The target was an ERCC4 domain-containing protein from Ruminococcus, or possibly one domain of it.

Target sequence: MKTVRCTKLSNNDEKKDFMKKVTILVDTREQQNSHITEVFSNLGIMFKSQKLDFGDYSFIVDGKDFSRSCVVERKADINEVYGNVTSDRERIEKELDTISRNAQQCTFMLEKCSGWEHLKGFELSEMQAGKQGRKVCNIGATVYSTLQAWRCGNRYSFSVEFVPETNRSALKILEVFFWYYHNYKKQTAPRR

Starting nanobody, numbered sequentially along the chain: QVQLVESGGGLVQAGGSLRLSCAASRSLSDYDFVGWYRQAPGKQRELVADILNKGLTTYADSVKGRFTIARDNAKNTAYLQMNSLKPEDTAVYYCNAERVLFGGENLWGQGTQVTVSS

All structures and binding effects described here came from computation, and none was measured.

The first candidate combined Thr58Gly in CDR2 with Glu98Arg and Arg99Lys in CDR3, and it was predicted to bind worse than the starting nanobody, which served as the baseline. Thr58 had hydrogen-bonded to the target's Asn167 and Glu98 had formed a salt bridge with the target's Arg168, while Arg99 had no consistent partner. The candidate could not be placed reliably on the target. Removing a hydroxyl and putting a positive charge near Arg168 were both plausible causes.

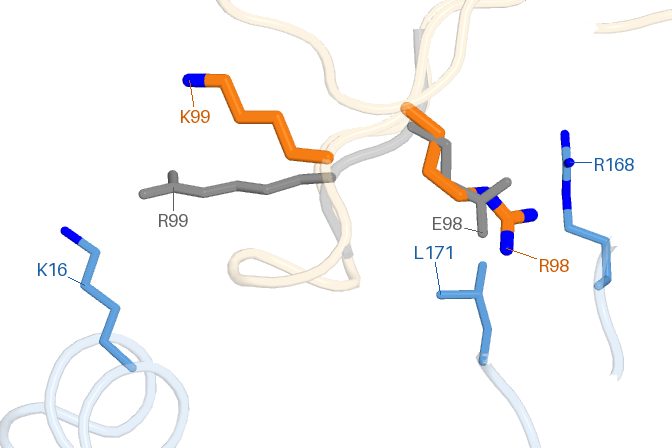
Glu98Arg and Arg99Lys near target Lys16, Arg168 and Leu171, with old side chains in gray, new ones in orange and target residues in blue. Each close-up shows one of several predicted models, with close polar atoms joined by dashes; the text counts only contacts that most of the models share.

Phe33Glu, in CDR1, was computed to be strongly unfavorable. The phenylalanine had rested against Asn167, Arg168 and Leu171 on a target helix, and no dependable binding mode emerged without it. Although glutamate might in principle pair with Arg168, the site appeared to need a nonpolar side chain to cover Leu171.

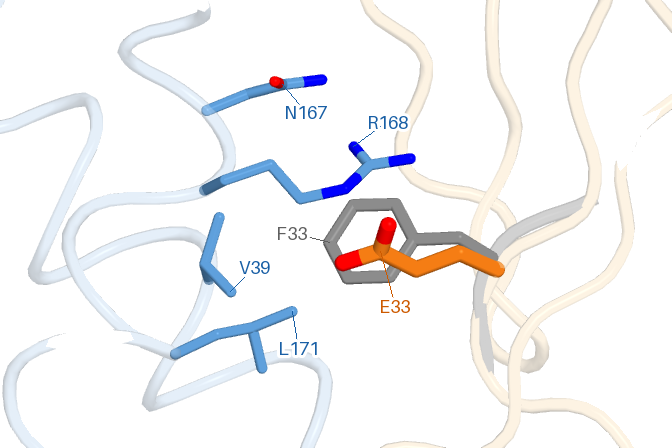
Phe33Glu beside target Val39, Asn167, Arg168 and Leu171, with the variant superposed on the earlier design's pose.

Arg99Tyr left predicted binding essentially unchanged. Where the arginine had made no lasting contact, the tyrosine only grazed the target's Asn12, suggesting that this CDR3 position lay at the margin of the interface.

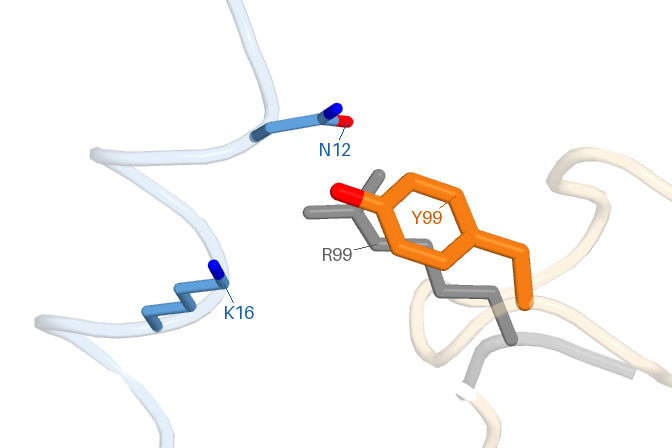
Arg99Tyr near target Asn12 and Lys16.

Lys54His, in CDR2, ranked level with the baseline. The lysine had lain against the target's Asn42 and hydrogen-bonded to it through the backbone, whereas the histidine leaned on the neighboring Leu43. One modest interaction seemed to substitute for another, so the baseline kept its lysine.

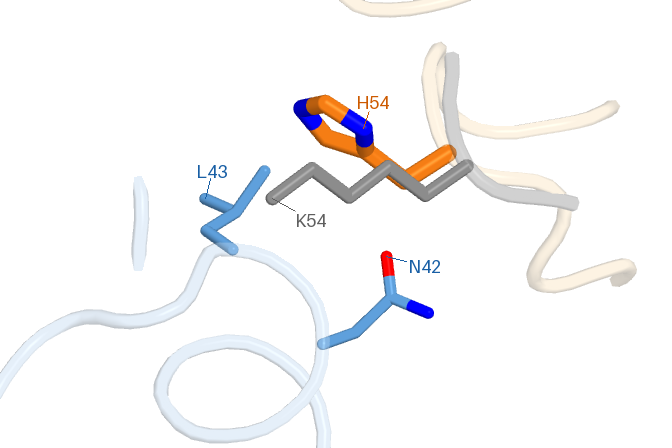
Lys54His beside target Asn42 and Leu43, with the old binder superposed on the new pose.

The Leu56Ala candidate underperformed in silico. This CDR2 leucine had covered Glu38, Val39 and Asn42 along a target helix, and with alanine the placement of the nanobody became uncertain. A methyl group was probably too small to shield the same surface.

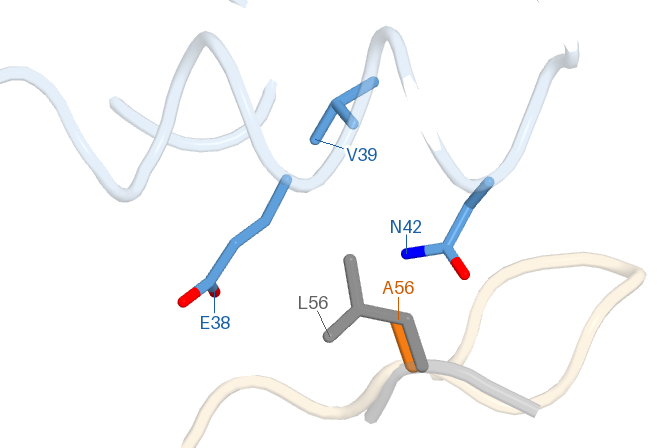
Leu56Ala opposite target Glu38, Val39 and Asn42.

Arg99Glu was computed to be neutral. The glutamate formed a salt bridge with the target's Lys15, a partner the arginine had lacked. An exposed ion pair often gains little over the hydration it replaces, which may explain why even reversing the charge here made no appreciable difference.

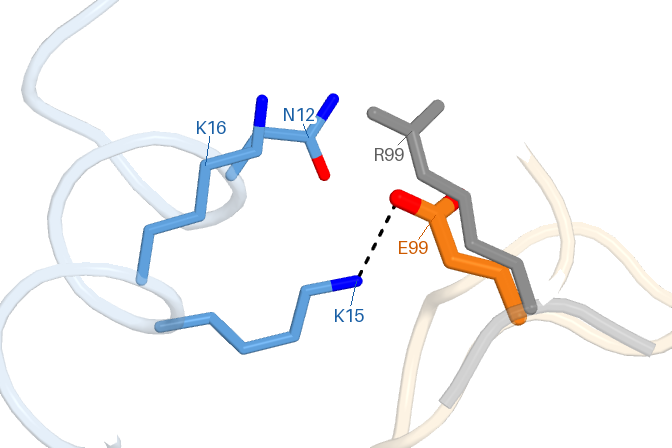
Arg99Glu near target Asn12, Lys15 and Lys16.

Leu52His in CDR2, together with Glu98Gln, gave a much poorer predicted binder. Leu52 had been seated against the target's Val39, Asn42 and Leu43, and Glu98 had paired with Arg168. The candidate had no well-defined position on the target. It placed a polar ring at a largely hydrophobic patch and neutralized a salt bridge partner, and either could have contributed.

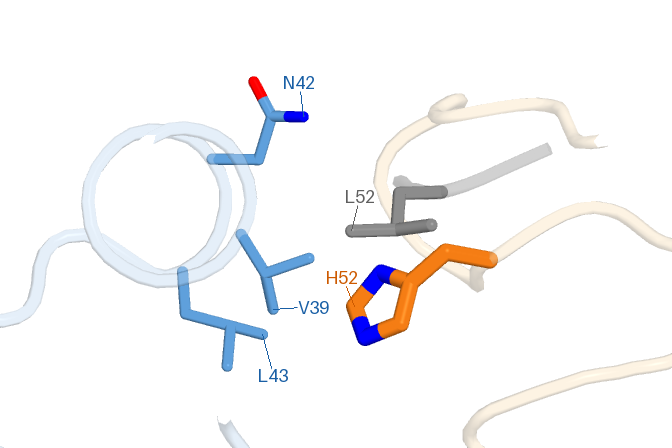
Leu52His facing target Val39, Asn42 and Leu43.

Leu52Thr alone was predicted to bind worse. The threonine hydrogen-bonded to the target's Asn42, but the leucine's contacts with Val39 and Leu43 disappeared and the nanobody shifted on the target. The new polar bond evidently did not repay the loss of hydrophobic burial.

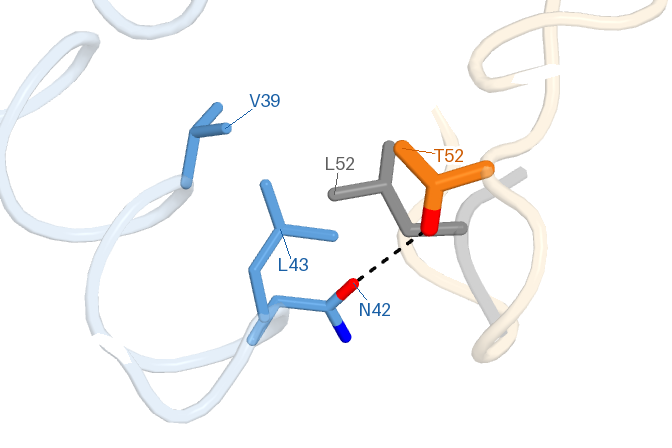
Leu52Thr beside target Val39, Asn42 and Leu43.

With Leu56Ile, the candidate performed about as well as the baseline in silico and was not adopted. Isoleucine still met the target's Val39 and Asn42, though not Glu38. Elsewhere, the binder's Leu52 lost touch with Leu43, and Thr58 lay less closely against Asn167. Taken with the alanine result, this suggested that position 56 needed aliphatic bulk more than an exact shape.

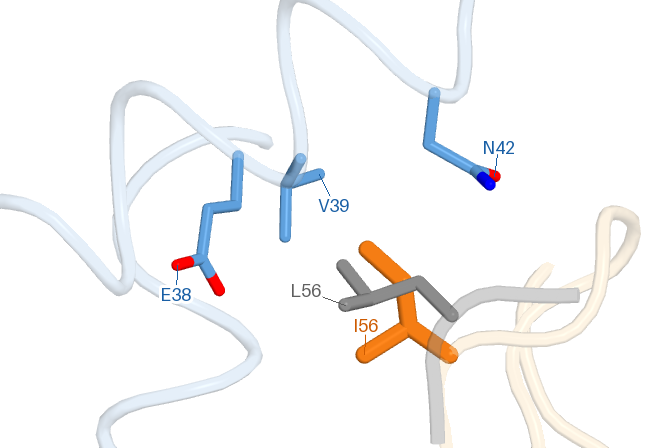
Leu56Ile opposite target Glu38, Val39 and Asn42.

The pairing of Asp50Gly in CDR2 with Leu101Ile in CDR3 ranked far worse. Asp50 had made a hydrogen bond to the target's Asn167 and a salt bridge to Arg168, while Leu101 had touched the target's Met19 and Leu174. No trustworthy arrangement of the complex was found. Removing the carboxylate was the more drastic chemical change, although an effect of isoleucine's branching could not be excluded.

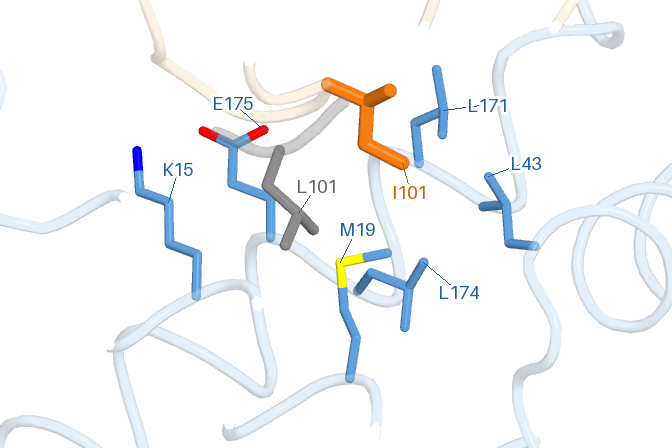
Leu101Ile among target Lys15, Met19, Leu43, Leu171, Leu174 and Glu175.

For Leu52Asp, the computed effect was severely unfavorable. The leucine's fit against the target's Val39, Asn42 and Leu43 gave way to an unresolved binding mode. Burying a carboxylate against nonpolar side chains is costly, which would explain a larger penalty than that of the uncharged threonine.

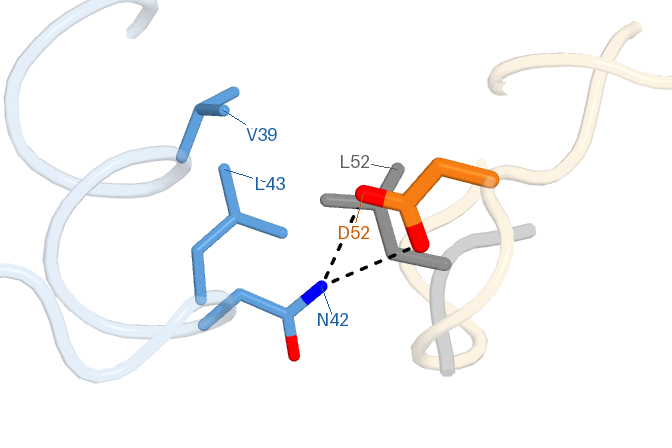
Leu52Asp facing target Val39, Asn42 and Leu43.

Gly55Pro, in CDR2, outperformed the baseline in silico. The glycine had only brushed the target's Asn42, whereas the proline hydrogen-bonded to it through the backbone, and the adjacent Lys54 ceased to lie against that residue. Proline restricts backbone motion and may have held the loop in a suitable shape. This candidate became the baseline.

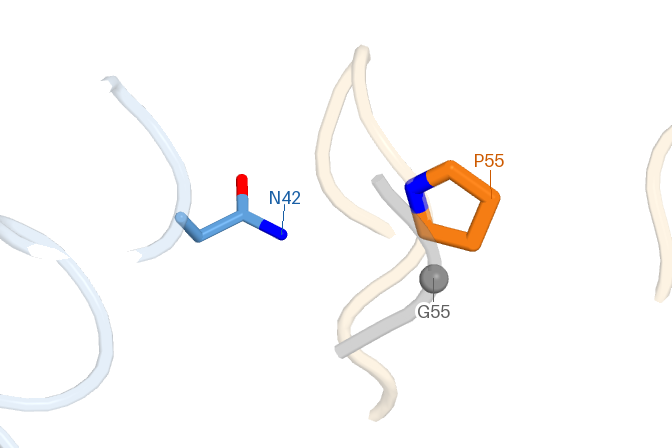
Gly55Pro next to target Asn42.

The next candidate carried Tyr31Phe in CDR1, the reversion Pro55Gly and Leu101Phe, and it was a better predicted binder. Position 31 had no persistent target contact with either ring. Restoring glycine gave up the proline's hydrogen bond and returned Lys54 to its place against Asn42. The largest visible change was in CDR3. In the baseline, Leu101 had touched the target's Met19, Leu171 and Glu175; Phe101 spread across Lys15, Met19, Leu174, Glu175 and Phe178 and made a backbone hydrogen bond to Lys15. The binder's Phe102 left Phe178 and gained contact with Asn12 and Lys16. A larger ring filling the space between target helices was a likely explanation, though Leu101Phe was not tested alone. All three mutations were carried forward.

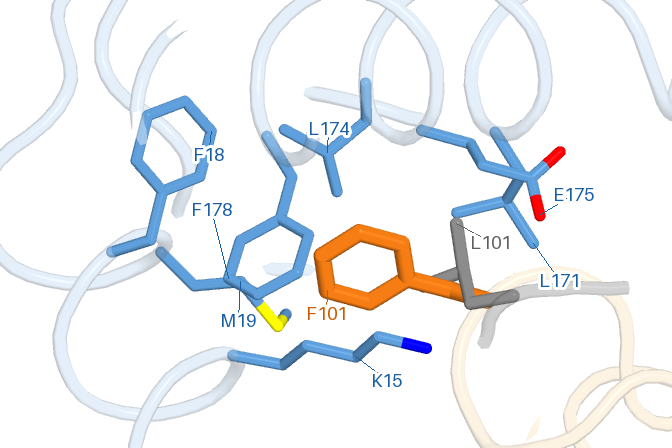
Leu101Phe among target Lys15, Phe18, Met19, Leu171, Leu174, Glu175 and Phe178.

Phe33Leu combined with Asp50Thr was predicted to bind far worse than this new baseline. Of the phenylalanine's partners on the target, Asn167, Arg168 and Leu171, the leucine kept only Arg168. Thr50 preserved the hydrogen bond to Asn167 but could not form the salt bridge to Arg168. The binder's Asp32 also lost contact with Leu171, as did Leu52 with Leu43. As with Asp50Gly, a steep decline accompanied the loss of the carboxylate, again alongside another mutation.

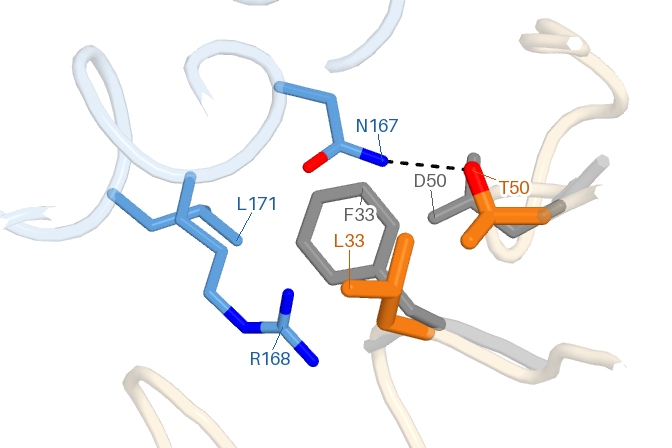
Phe33Leu and Asp50Thr beside target Asn167, Arg168 and Leu171.

A candidate bearing Leu52Thr, Thr58Tyr and the CDR3 mutation Val100Leu ranked worse. Thr52 again traded hydrophobic contacts for a hydrogen bond to the target's Asn42. Tyr58 stayed against Asn167 but lacked the threonine's hydrogen bond, and Leu100 added Arg168 to the valine's contact with Leu171. Since Leu52Thr had been unfavorable by itself, it may have accounted for the decline, leaving the other mutations' effects unclear.

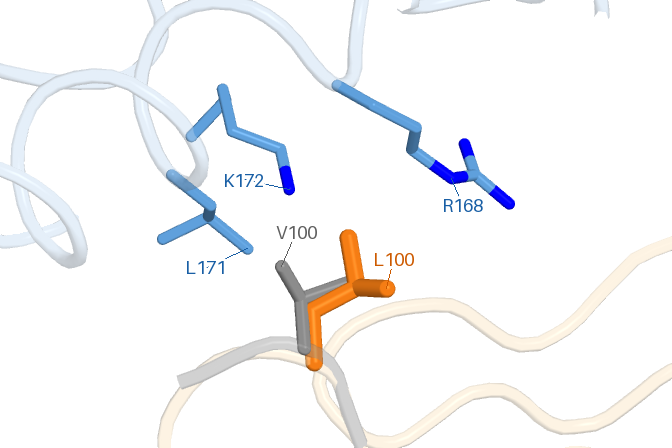
Val100Leu near target Arg168, Leu171 and Lys172.

Phe33Leu with Gly103Asn, in CDR3, was computed to be favorable. The glycine had scarcely reached the target's Lys15, whereas the asparagine hydrogen-bonded to Asn11 and Lys15 and made a backbone hydrogen bond to Asn12. Leu33 gave up Asn167 but this time retained both Arg168 and Leu171. The binder's Val100 gained contact with Arg168 and Lys172, and Phe101 with Leu171, while Leu52 drew away from Asn42 and Phe102 from Met19. The new hydrogen bonds offered a reasonable explanation, although neither mutation was isolated. The tolerance of Leu33 here also pointed to Asp50Thr as the likelier liability in the earlier pair. Both mutations entered the baseline.

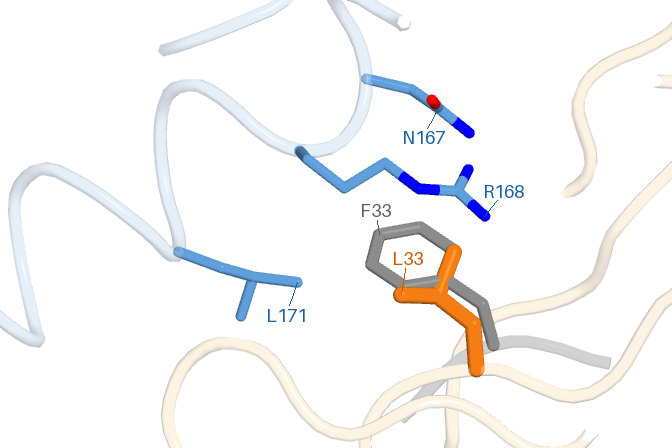
Phe33Leu beside target Asn167, Arg168 and Leu171.

Asp30Ala in CDR1, Leu52Arg and Asn103Gln together underperformed by a wide margin in silico. Asp30 had only skimmed the target's Asn12, Leu52 had rested on Val39 and Leu43, and Asn103 had bonded to Asn11, Asn12 and Lys15. The candidate could not be positioned with any certainty. A charge at position 52 was the leading suspect, given the aspartate result, but the longer glutamine may also have disturbed the hydrogen bonds at position 103.

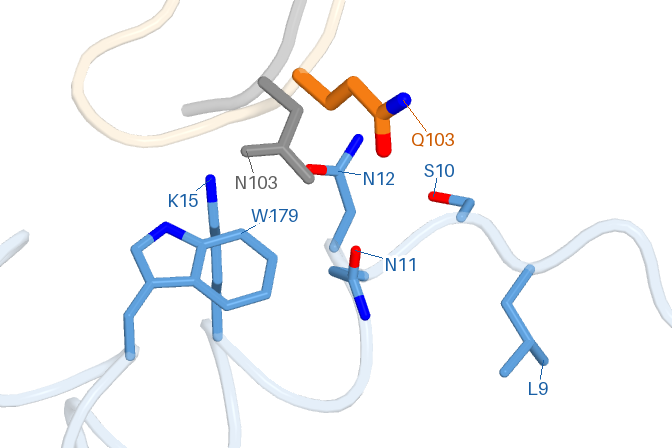
Asn103Gln near target Leu9, Ser10, Asn11, Asn12, Lys15 and Trp179.

The best design overall therefore differed from the starting nanobody by Tyr31Phe, Phe33Leu, Leu101Phe and Gly103Asn. It was predicted to bind far better than the start, and its interface was modelled with confidence.

Final sequence: QVQLVESGGGLVQAGGSLRLSCAASRSLSDFDLVGWYRQAPGKQRELVADILNKGLTTYADSVKGRFTIARDNAKNTAYLQMNSLKPEDTAVYYCNAERVFFNGENLWGQGTQVTVSS

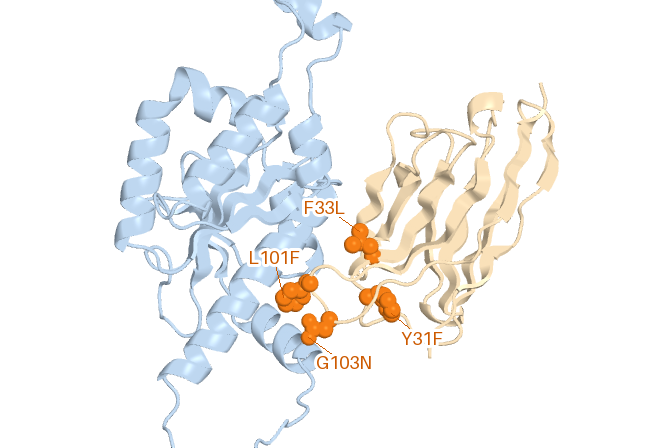
The final complex, with the target in pale blue, the binder in pale orange and the side chains that differ from the start as orange spheres.

Taken together, the predictions favored a binder that covered the nonpolar faces of the target's helices and satisfied the polar residues beside them. The patch at Val39 and Leu43 called for leucine at binder position 52, supported by leucine or isoleucine at 56. Around Asn167 and Arg168, the preferred designs kept acidic side chains at 50 and 98 and threonine at 58, although these positions were only ever changed in combination with others. Leu171 was suited by phenylalanine or leucine at 33, with valine at 100 nearby. In CDR3, the best design placed an aromatic ring at 101 against Met19, Leu174 and Phe178, and an asparagine at 103 within hydrogen-bonding reach of Asn11, Asn12 and Lys15.

Position 99 tolerated quite different side chains without predicted gain, and position 54 accepted histidine. Proline at 55 was favorable but was not required in the best design. The predictions argued against polar or charged residues at 52, a carboxylate at 33, a very small side chain at 56 and, less directly, the removal of either acidic partner of Arg168.